# Reviewing nanobody designs against a Paracoccus carph-isopro domain

This site on a carph-isopro domain-containing protein from Paracoccus sets exposed hydrophobic side chains beside charges of both signs. A binder has to cover the former without stranding the latter. All structures and effects here were predicted, and no binding measurements were involved.

Target sequence: MTYAHRIIQKFGGVRAAAAACRKAPSTVQGWKDRGSIPDAEKPLVLAAAIRNGIAISRDDFWPIDSTTSEDAA

Starting nanobody (VHH): QVQLVESGGGLVQAGDSLRLSCAASGRTDSLDRMGWFRQAPGKERERVASIDLRTGSTDYADSVKGRFTISRDNAKRTLYLQMNTLKPEDTAVYYCAAFDVLLRTYWGQGTQVTVSS

Numbering is sequential along each chain, rather than by an antibody scheme. In the starting design, binder F37, A97, F99 and T105 surrounded target W62, while binder L103 lay against target K42, L46, R58 and F61. Binder D32 and R33 formed salt bridges with target R58 and D59, respectively. This design was the first lead.

## 1. F99Y and T105N

In silico, F99Y with T105N lowered affinity relative to the current lead. In CDR3, F99 had packed against target F61 and W62, and T105 had hydrogen-bonded to target K42. Both replacements added polarity near W62, but without a reliable pose the cause remained open.

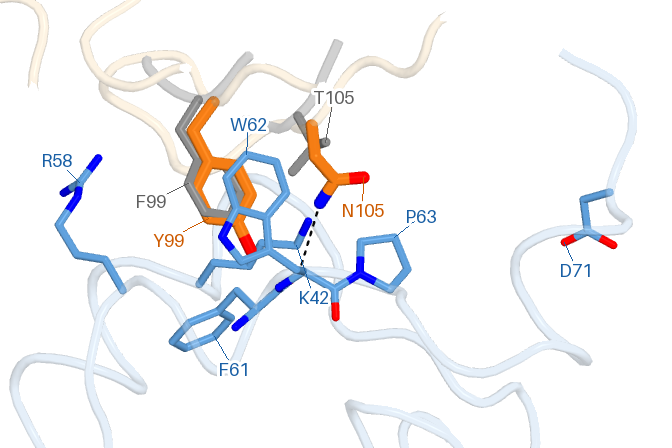
F99Y and T105N near target K42, F61 and W62, with old side chains gray, new ones orange and target residues blue. Only one of the repeated predictions is pictured each time, with dashes for its possible hydrogen bonds; the description keeps to bonds found in a majority of the models.

## 2. D32A and F99W

D32A with F99W probably made a worse binder, by prediction. Alanine could not keep CDR1's salt bridge to target R58, and tryptophan added bulk beside target F61 and W62. Either might have mattered, but the candidate's placement was too uncertain to tell.

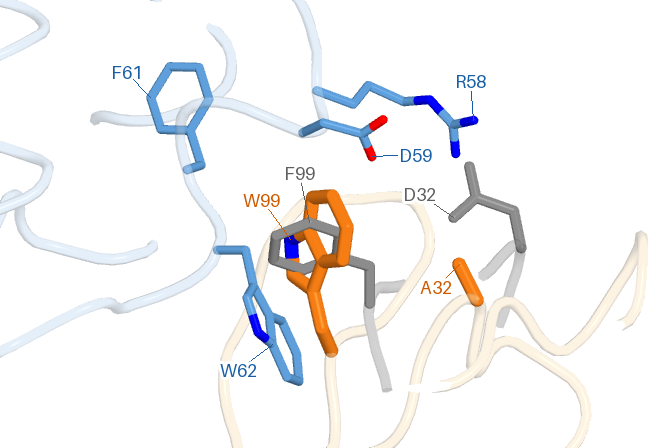
D32A and F99W beside target R58, F61 and W62.

## 3. R33K, F99L and V101Y

The R33K, F99L and V101Y candidate seemed, in the model, to bind far more strongly than the current lead, and replaced it. K33 kept the salt bridge to target D59 without arginine's close approach to target R58, plausibly easing repulsion. L99 traded target F61 for R58 and stayed on W62. In CDR3, Y101 made a backbone hydrogen bond to R58, which valine had only grazed. No single change could be credited.

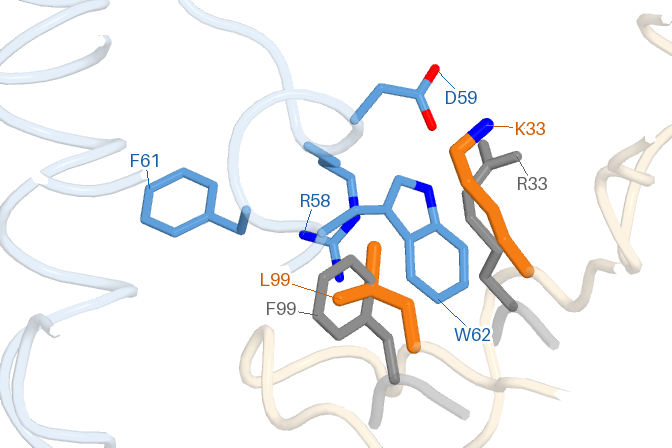
R33K and F99L among target R58, D59, F61 and W62.

## 4. A97L and L103P

A97L and L103P together were predicted to lower affinity sharply. Both lay in CDR3, where L97 extended from target W62 to P63. Proline, which lacks an amide hydrogen, lost L103's backbone hydrogen bond to target K42 and its packing on L46. Binder D32 also lost its salt bridge, so the added packing apparently came at too high a price.

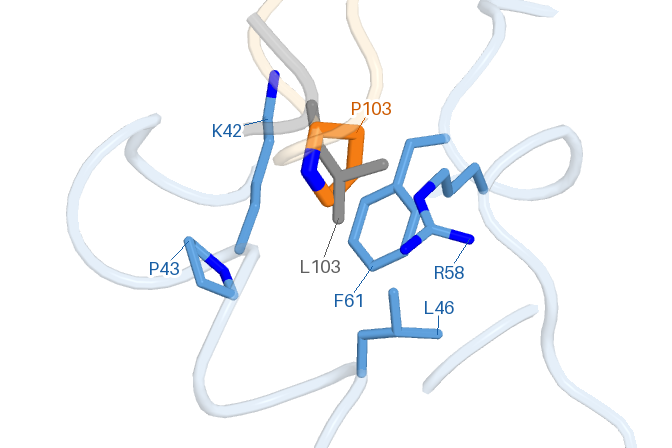
L103P facing target K42, L46, R58 and F61.

## 5. L99I, Y101F and R104P

The computed verdict on L99I, Y101F and R104P was a much worse binder. I99 packed on target F61 in place of R58, F101 kept the bond to R58, and P104 still touched target D39. However, the pose shifted and binder D100 lost its backbone hydrogen bond to R58. Branching at 99 or proline's rigidity may have distorted CDR3.

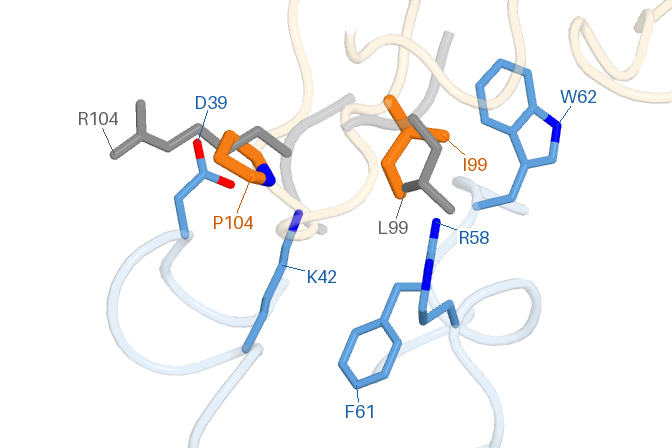
L99I and R104P near target D39, R58, F61 and W62.

## 6. G35S, L99F and L103I

With G35S, L99F and L103I, predicted binding was far weaker than the current lead's. No dependable pose emerged. Serine added a side chain where CDR1's G35 had skimmed target W62, phenylalanine enlarged 99, and isoleucine reshaped the residue lying against target L46 and F61. Crowding was possible but unconfirmed.

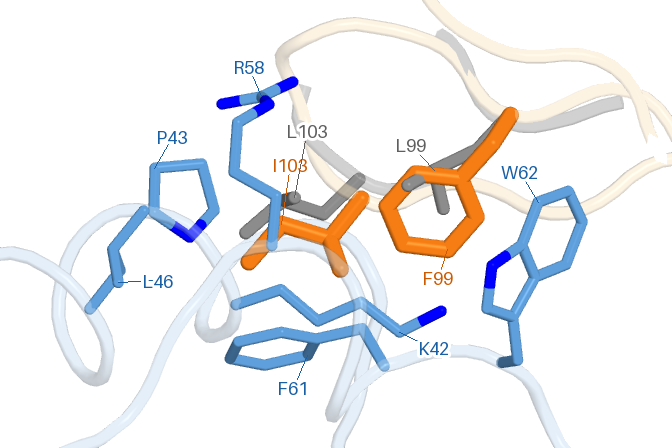
L99F and L103I, laid onto the earlier pose, near target L46, F61 and W62.

## 7. L99F, Y101I and T105N

In silico, L99F, Y101I and T105N cut affinity steeply. F99 regained target F61, but I101 lost the backbone hydrogen bond to target R58, and N105 only brushed target W62 and P63, where threonine had packed. An extra aromatic contact did not appear to offset the loosening elsewhere in CDR3.

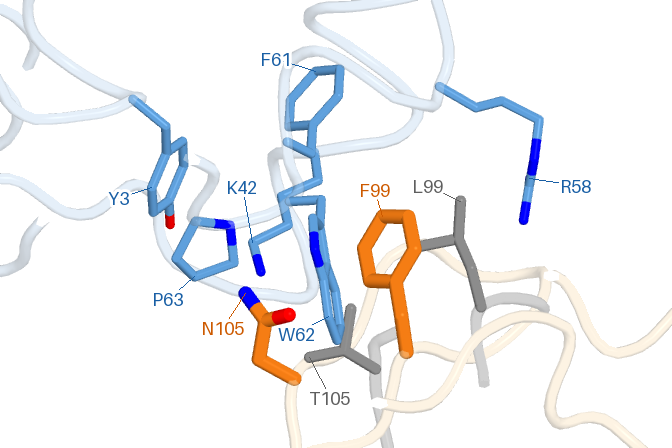
L99F and T105N around target R58, F61, W62 and P63.

## 8. D100E and R104Y

D100E with R104Y was modelled as a much poorer binder. In CDR3, D100 had bonded to target R58 through the backbone, and R104 had rested on target D39. Glutamate preserved the charge at 100, while tyrosine removed it at 104. The pose was too uncertain to explain the loss.

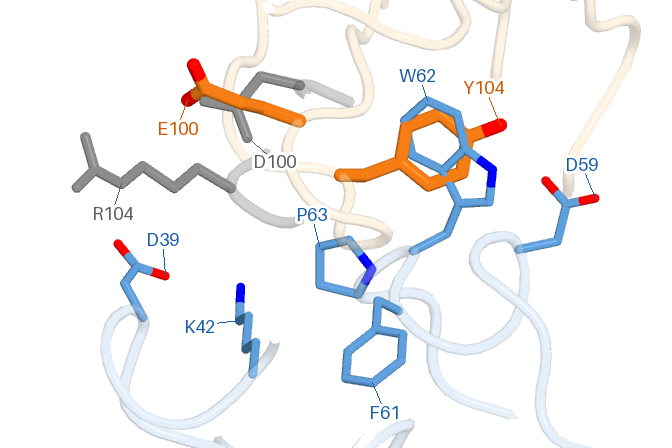
D100E and R104Y, laid onto the earlier pose, near target D39, K42 and D59.

## 9. S50D and Y101D

The S50D and Y101D candidate was predicted to bind more strongly than the current lead, and took its place. In CDR2, S50 had made no stable contact, whereas D50 packed against target W62 and hydrogen-bonded to it, plausibly through the indole NH. D101 kept the backbone bond to target R58, so that bond needed no ring. Binder R47 gained packing on target I64, and binder T105 a hydrogen bond to target K42.

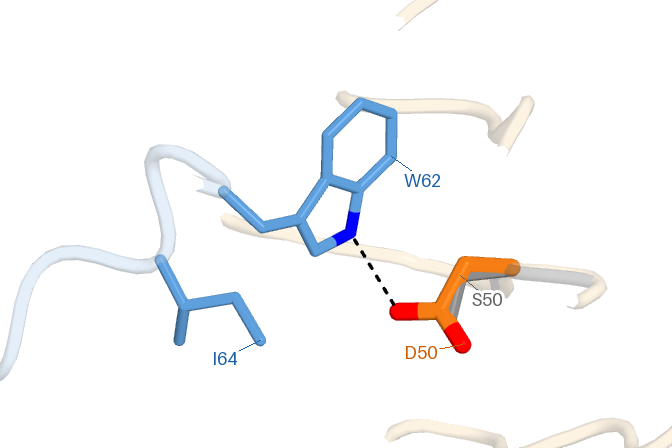
S50D beside target W62 and I64, with the old binder laid onto the new pose.

## 10. K33R and L99F

K33R and L99F, both returns to starting residues, greatly reduced computed affinity. R33 kept lysine's contacts with target D59 and W62, and F99 added target F61 to leucine's packing on W62. These contacts did not explain the drop.

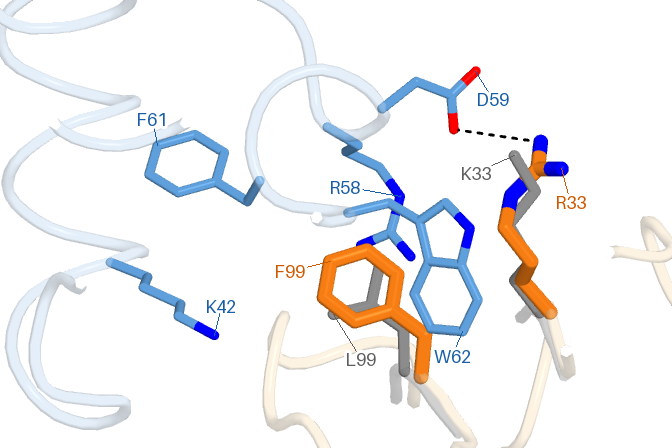
K33R and L99F by target D59, F61 and W62.

## 11. A97M and T105R

A97M with T105R probably gave a far worse binder, according to the model. M97 reached beyond target W62 to P63, and framework W107 lost its own contact there. R105 formed a salt bridge with target D71, but gave up threonine's hydrogen bonds to target D39 and K42 and brought positive charge near K42. That looked like a poor exchange.

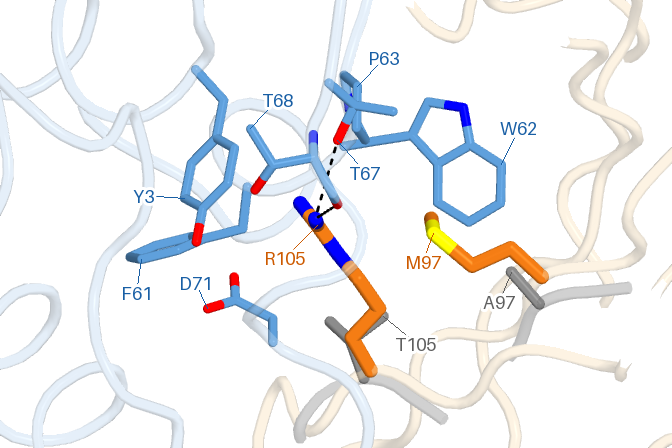
A97M and T105R near target W62, P63, T67 and D71.

## 12. K33F and D50S

The K33F and D50S candidate appeared to bind much less strongly than the current lead in the prediction. F33 packed on target R58, D59 and W62 but could not form lysine's salt bridge. S50 hydrogen-bonded to target D59 instead of W62. Binder R47 took over pairing with that aspartate, yet binder D100 lost its bond to R58. The original polar arrangement seemed hard to replace.

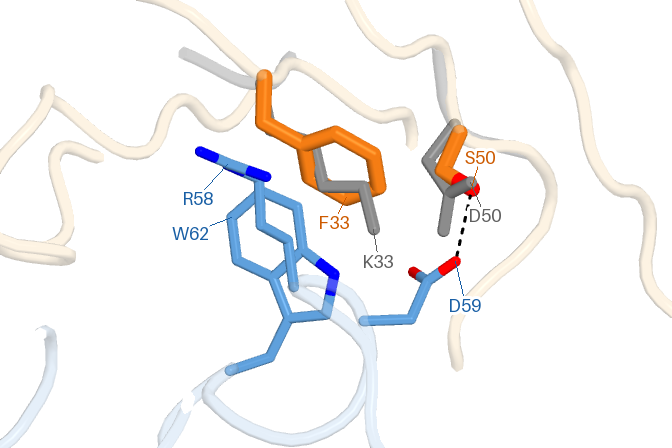
K33F and D50S near target R58, D59 and W62, with the old binder laid onto the new pose.

## 13. L99R and R104S

In silico, L99R with R104S raised affinity, and this candidate became the current lead. R99 kept leucine's packing on target W62 and added a salt bridge to target D59 and a hydrogen bond to the R58 backbone. Arginine's aliphatic stem and charged tip plausibly suited this boundary, despite lying near R58's positive charge. S104 still packed on target D39.

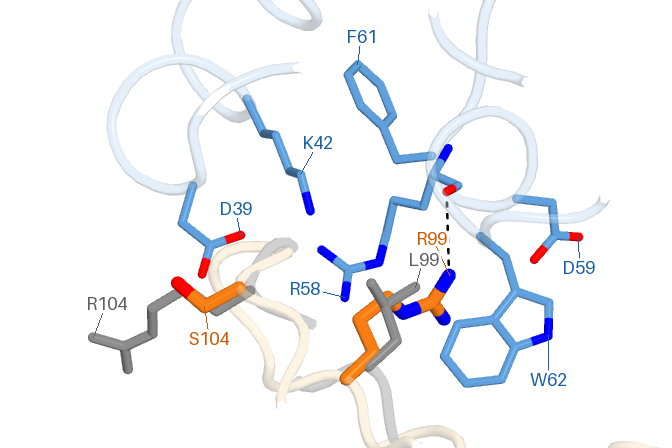
L99R and R104S among target D39, R58, D59 and W62.

## 14. K33N, D100N and S104G

K33N, D100N and S104G yielded a far worse predicted binder. They removed the charge paired with target D59, neutralized the residue bonded to target R58, and deleted the side chain at target D39. Lost charge pairing or a floppier CDR3 could have contributed, though there was no trustworthy pose to check.

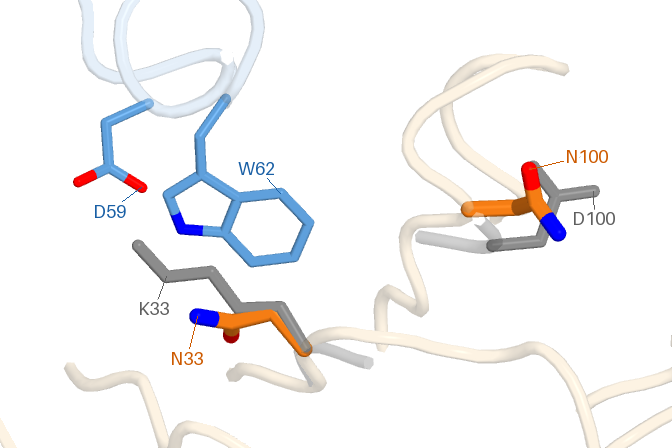
K33N and D100N, laid onto the earlier pose, near target D59 and W62.

## 15. D100T, D101I and L103H

With D100T, D101I and L103H, modelled binding fell far below the current lead's. Two acidic residues with backbone bonds to target R58 became neutral and branched, and a polar ring replaced the leucine against target L46 and F61. The binder could not be placed reliably, leaving the cause unresolved.

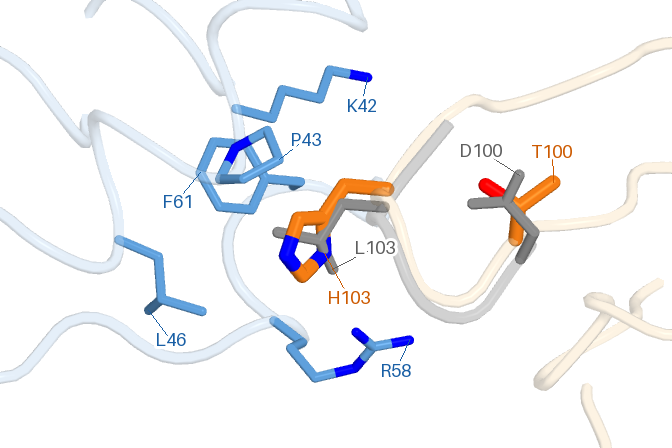
D100T and L103H near target K42, L46, R58 and F61.

## 16. A98W and R99F

A98W and R99F were expected to lower affinity substantially. In CDR3, W98 made only glancing contact with target W62, as alanine had. F99 packed on target F61 and W62 but lost arginine's salt bridge and hydrogen bond. Binder D52 also came close to target D59, which may have added repulsion.

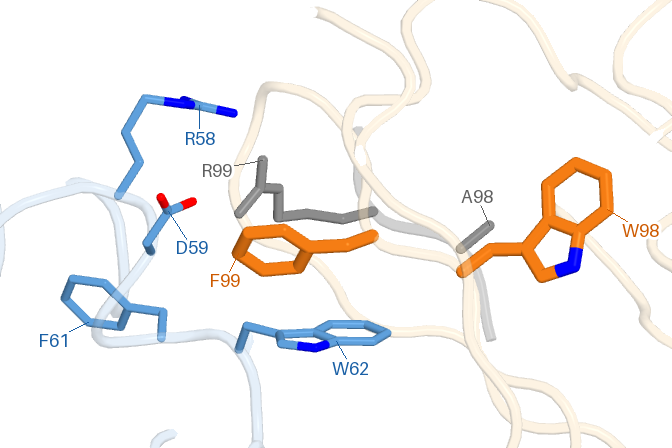
A98W and R99F beside target R58, D59, F61 and W62.

## 17. R99L and S104Y

R99L with S104Y was probably a worse binder, by computation. Y104 extended from target D39 to A40, while L99 retained only the packing on target W62. Binder D52 again approached target D59. The loss was consistent with arginine's polar contacts mattering, although this candidate did not isolate them.

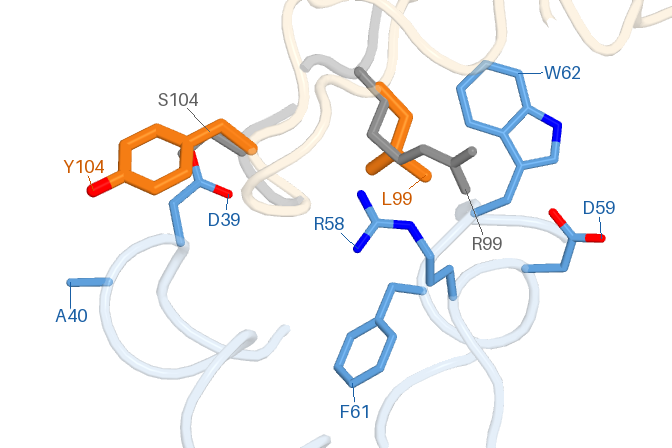
R99L and S104Y near target D39, A40, D59 and W62.

## 18. A97Y and D101W

The A97Y and D101W candidate seemed, as modelled, to bind far more weakly than the current lead. W101 kept the backbone bond to target R58, and Y97 reached past target W62 to P63. Meanwhile, binder W107 lost P63 and binder L103 lost target L46, suggesting that the added bulk disturbed existing packing.

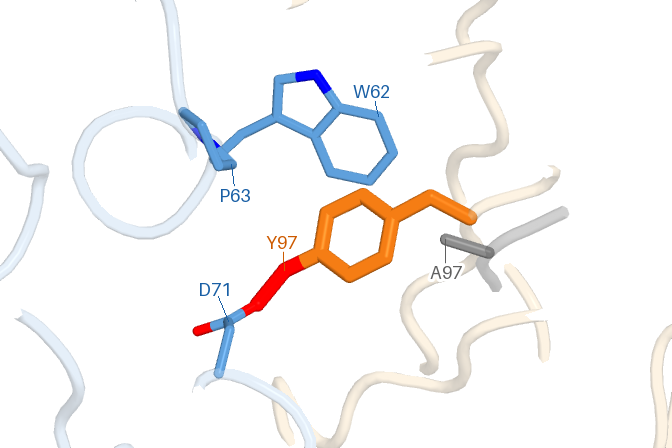
A97Y against target W62 and P63.

## 19. G35M and T105R

In silico, G35M and T105R lowered affinity drastically. Methionine added bulk where glycine had lain beside target W62, and arginine replaced the threonine bonded to target D39 and K42. Crowding and repulsion were plausible, but no credible pose supported either.

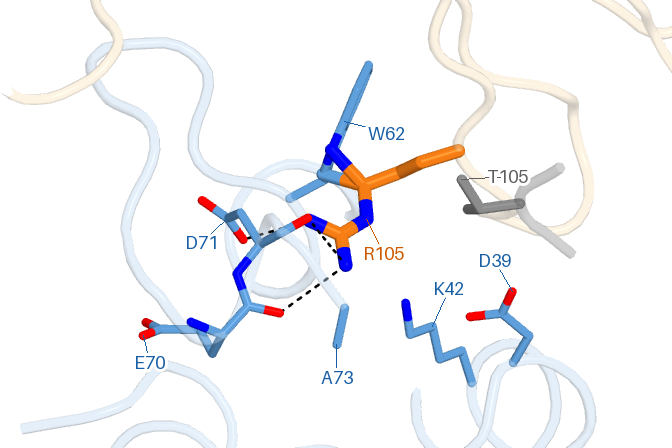
T105R near target D39, K42, W62 and D71.

## The final design

Candidate 13 was the best overall, carrying R33K, S50D, F99R, V101D and R104S relative to the start. Its predicted binding was far stronger than the starting design's, and its interface was modelled with confidence.

Final sequence: QVQLVESGGGLVQAGDSLRLSCAASGRTDSLDKMGWFRQAPGKERERVADIDLRTGSTDYADSVKGRFTISRDNAKRTLYLQMNTLKPEDTAVYYCAARDDLLSTYWGQGTQVTVSS

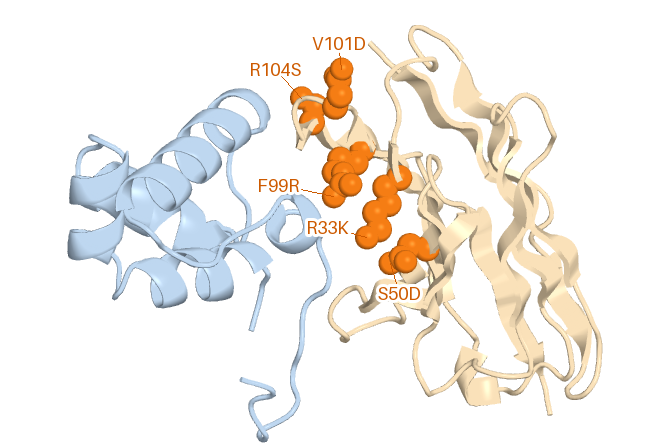
The final complex, with the target pale blue, the binder pale orange and the side chains that differ from the start as orange spheres.

## What this target wants

The predictions favored enclosing target W62 with both packing and polar contacts: binder F37 and A97 against it, aspartate at 50 hydrogen-bonding to it, and lysine at 33 and arginine at 99 touching it while pairing with target D59. At target R58, they favored aspartate at 32 for a salt bridge and aspartates at 100 and 101, which bonded through the backbone. Leucine at 103 covered target K42, L46 and F61, while serine at 104 and threonine at 105 suited the D39 and K42 edge. Framework W107 and R47 covered target P63 and I64.

The predictions disfavored larger residues at binder 35 and 97, aromatics at 99, proline at 103 or 104, and replacement of D100, L103 or T105. Additional hydrophobic contact repeatedly accompanied weaker computed binding when existing hydrogen bonds or packing were lost. Every candidate combined changes, so these preferences remained inferences about individual positions.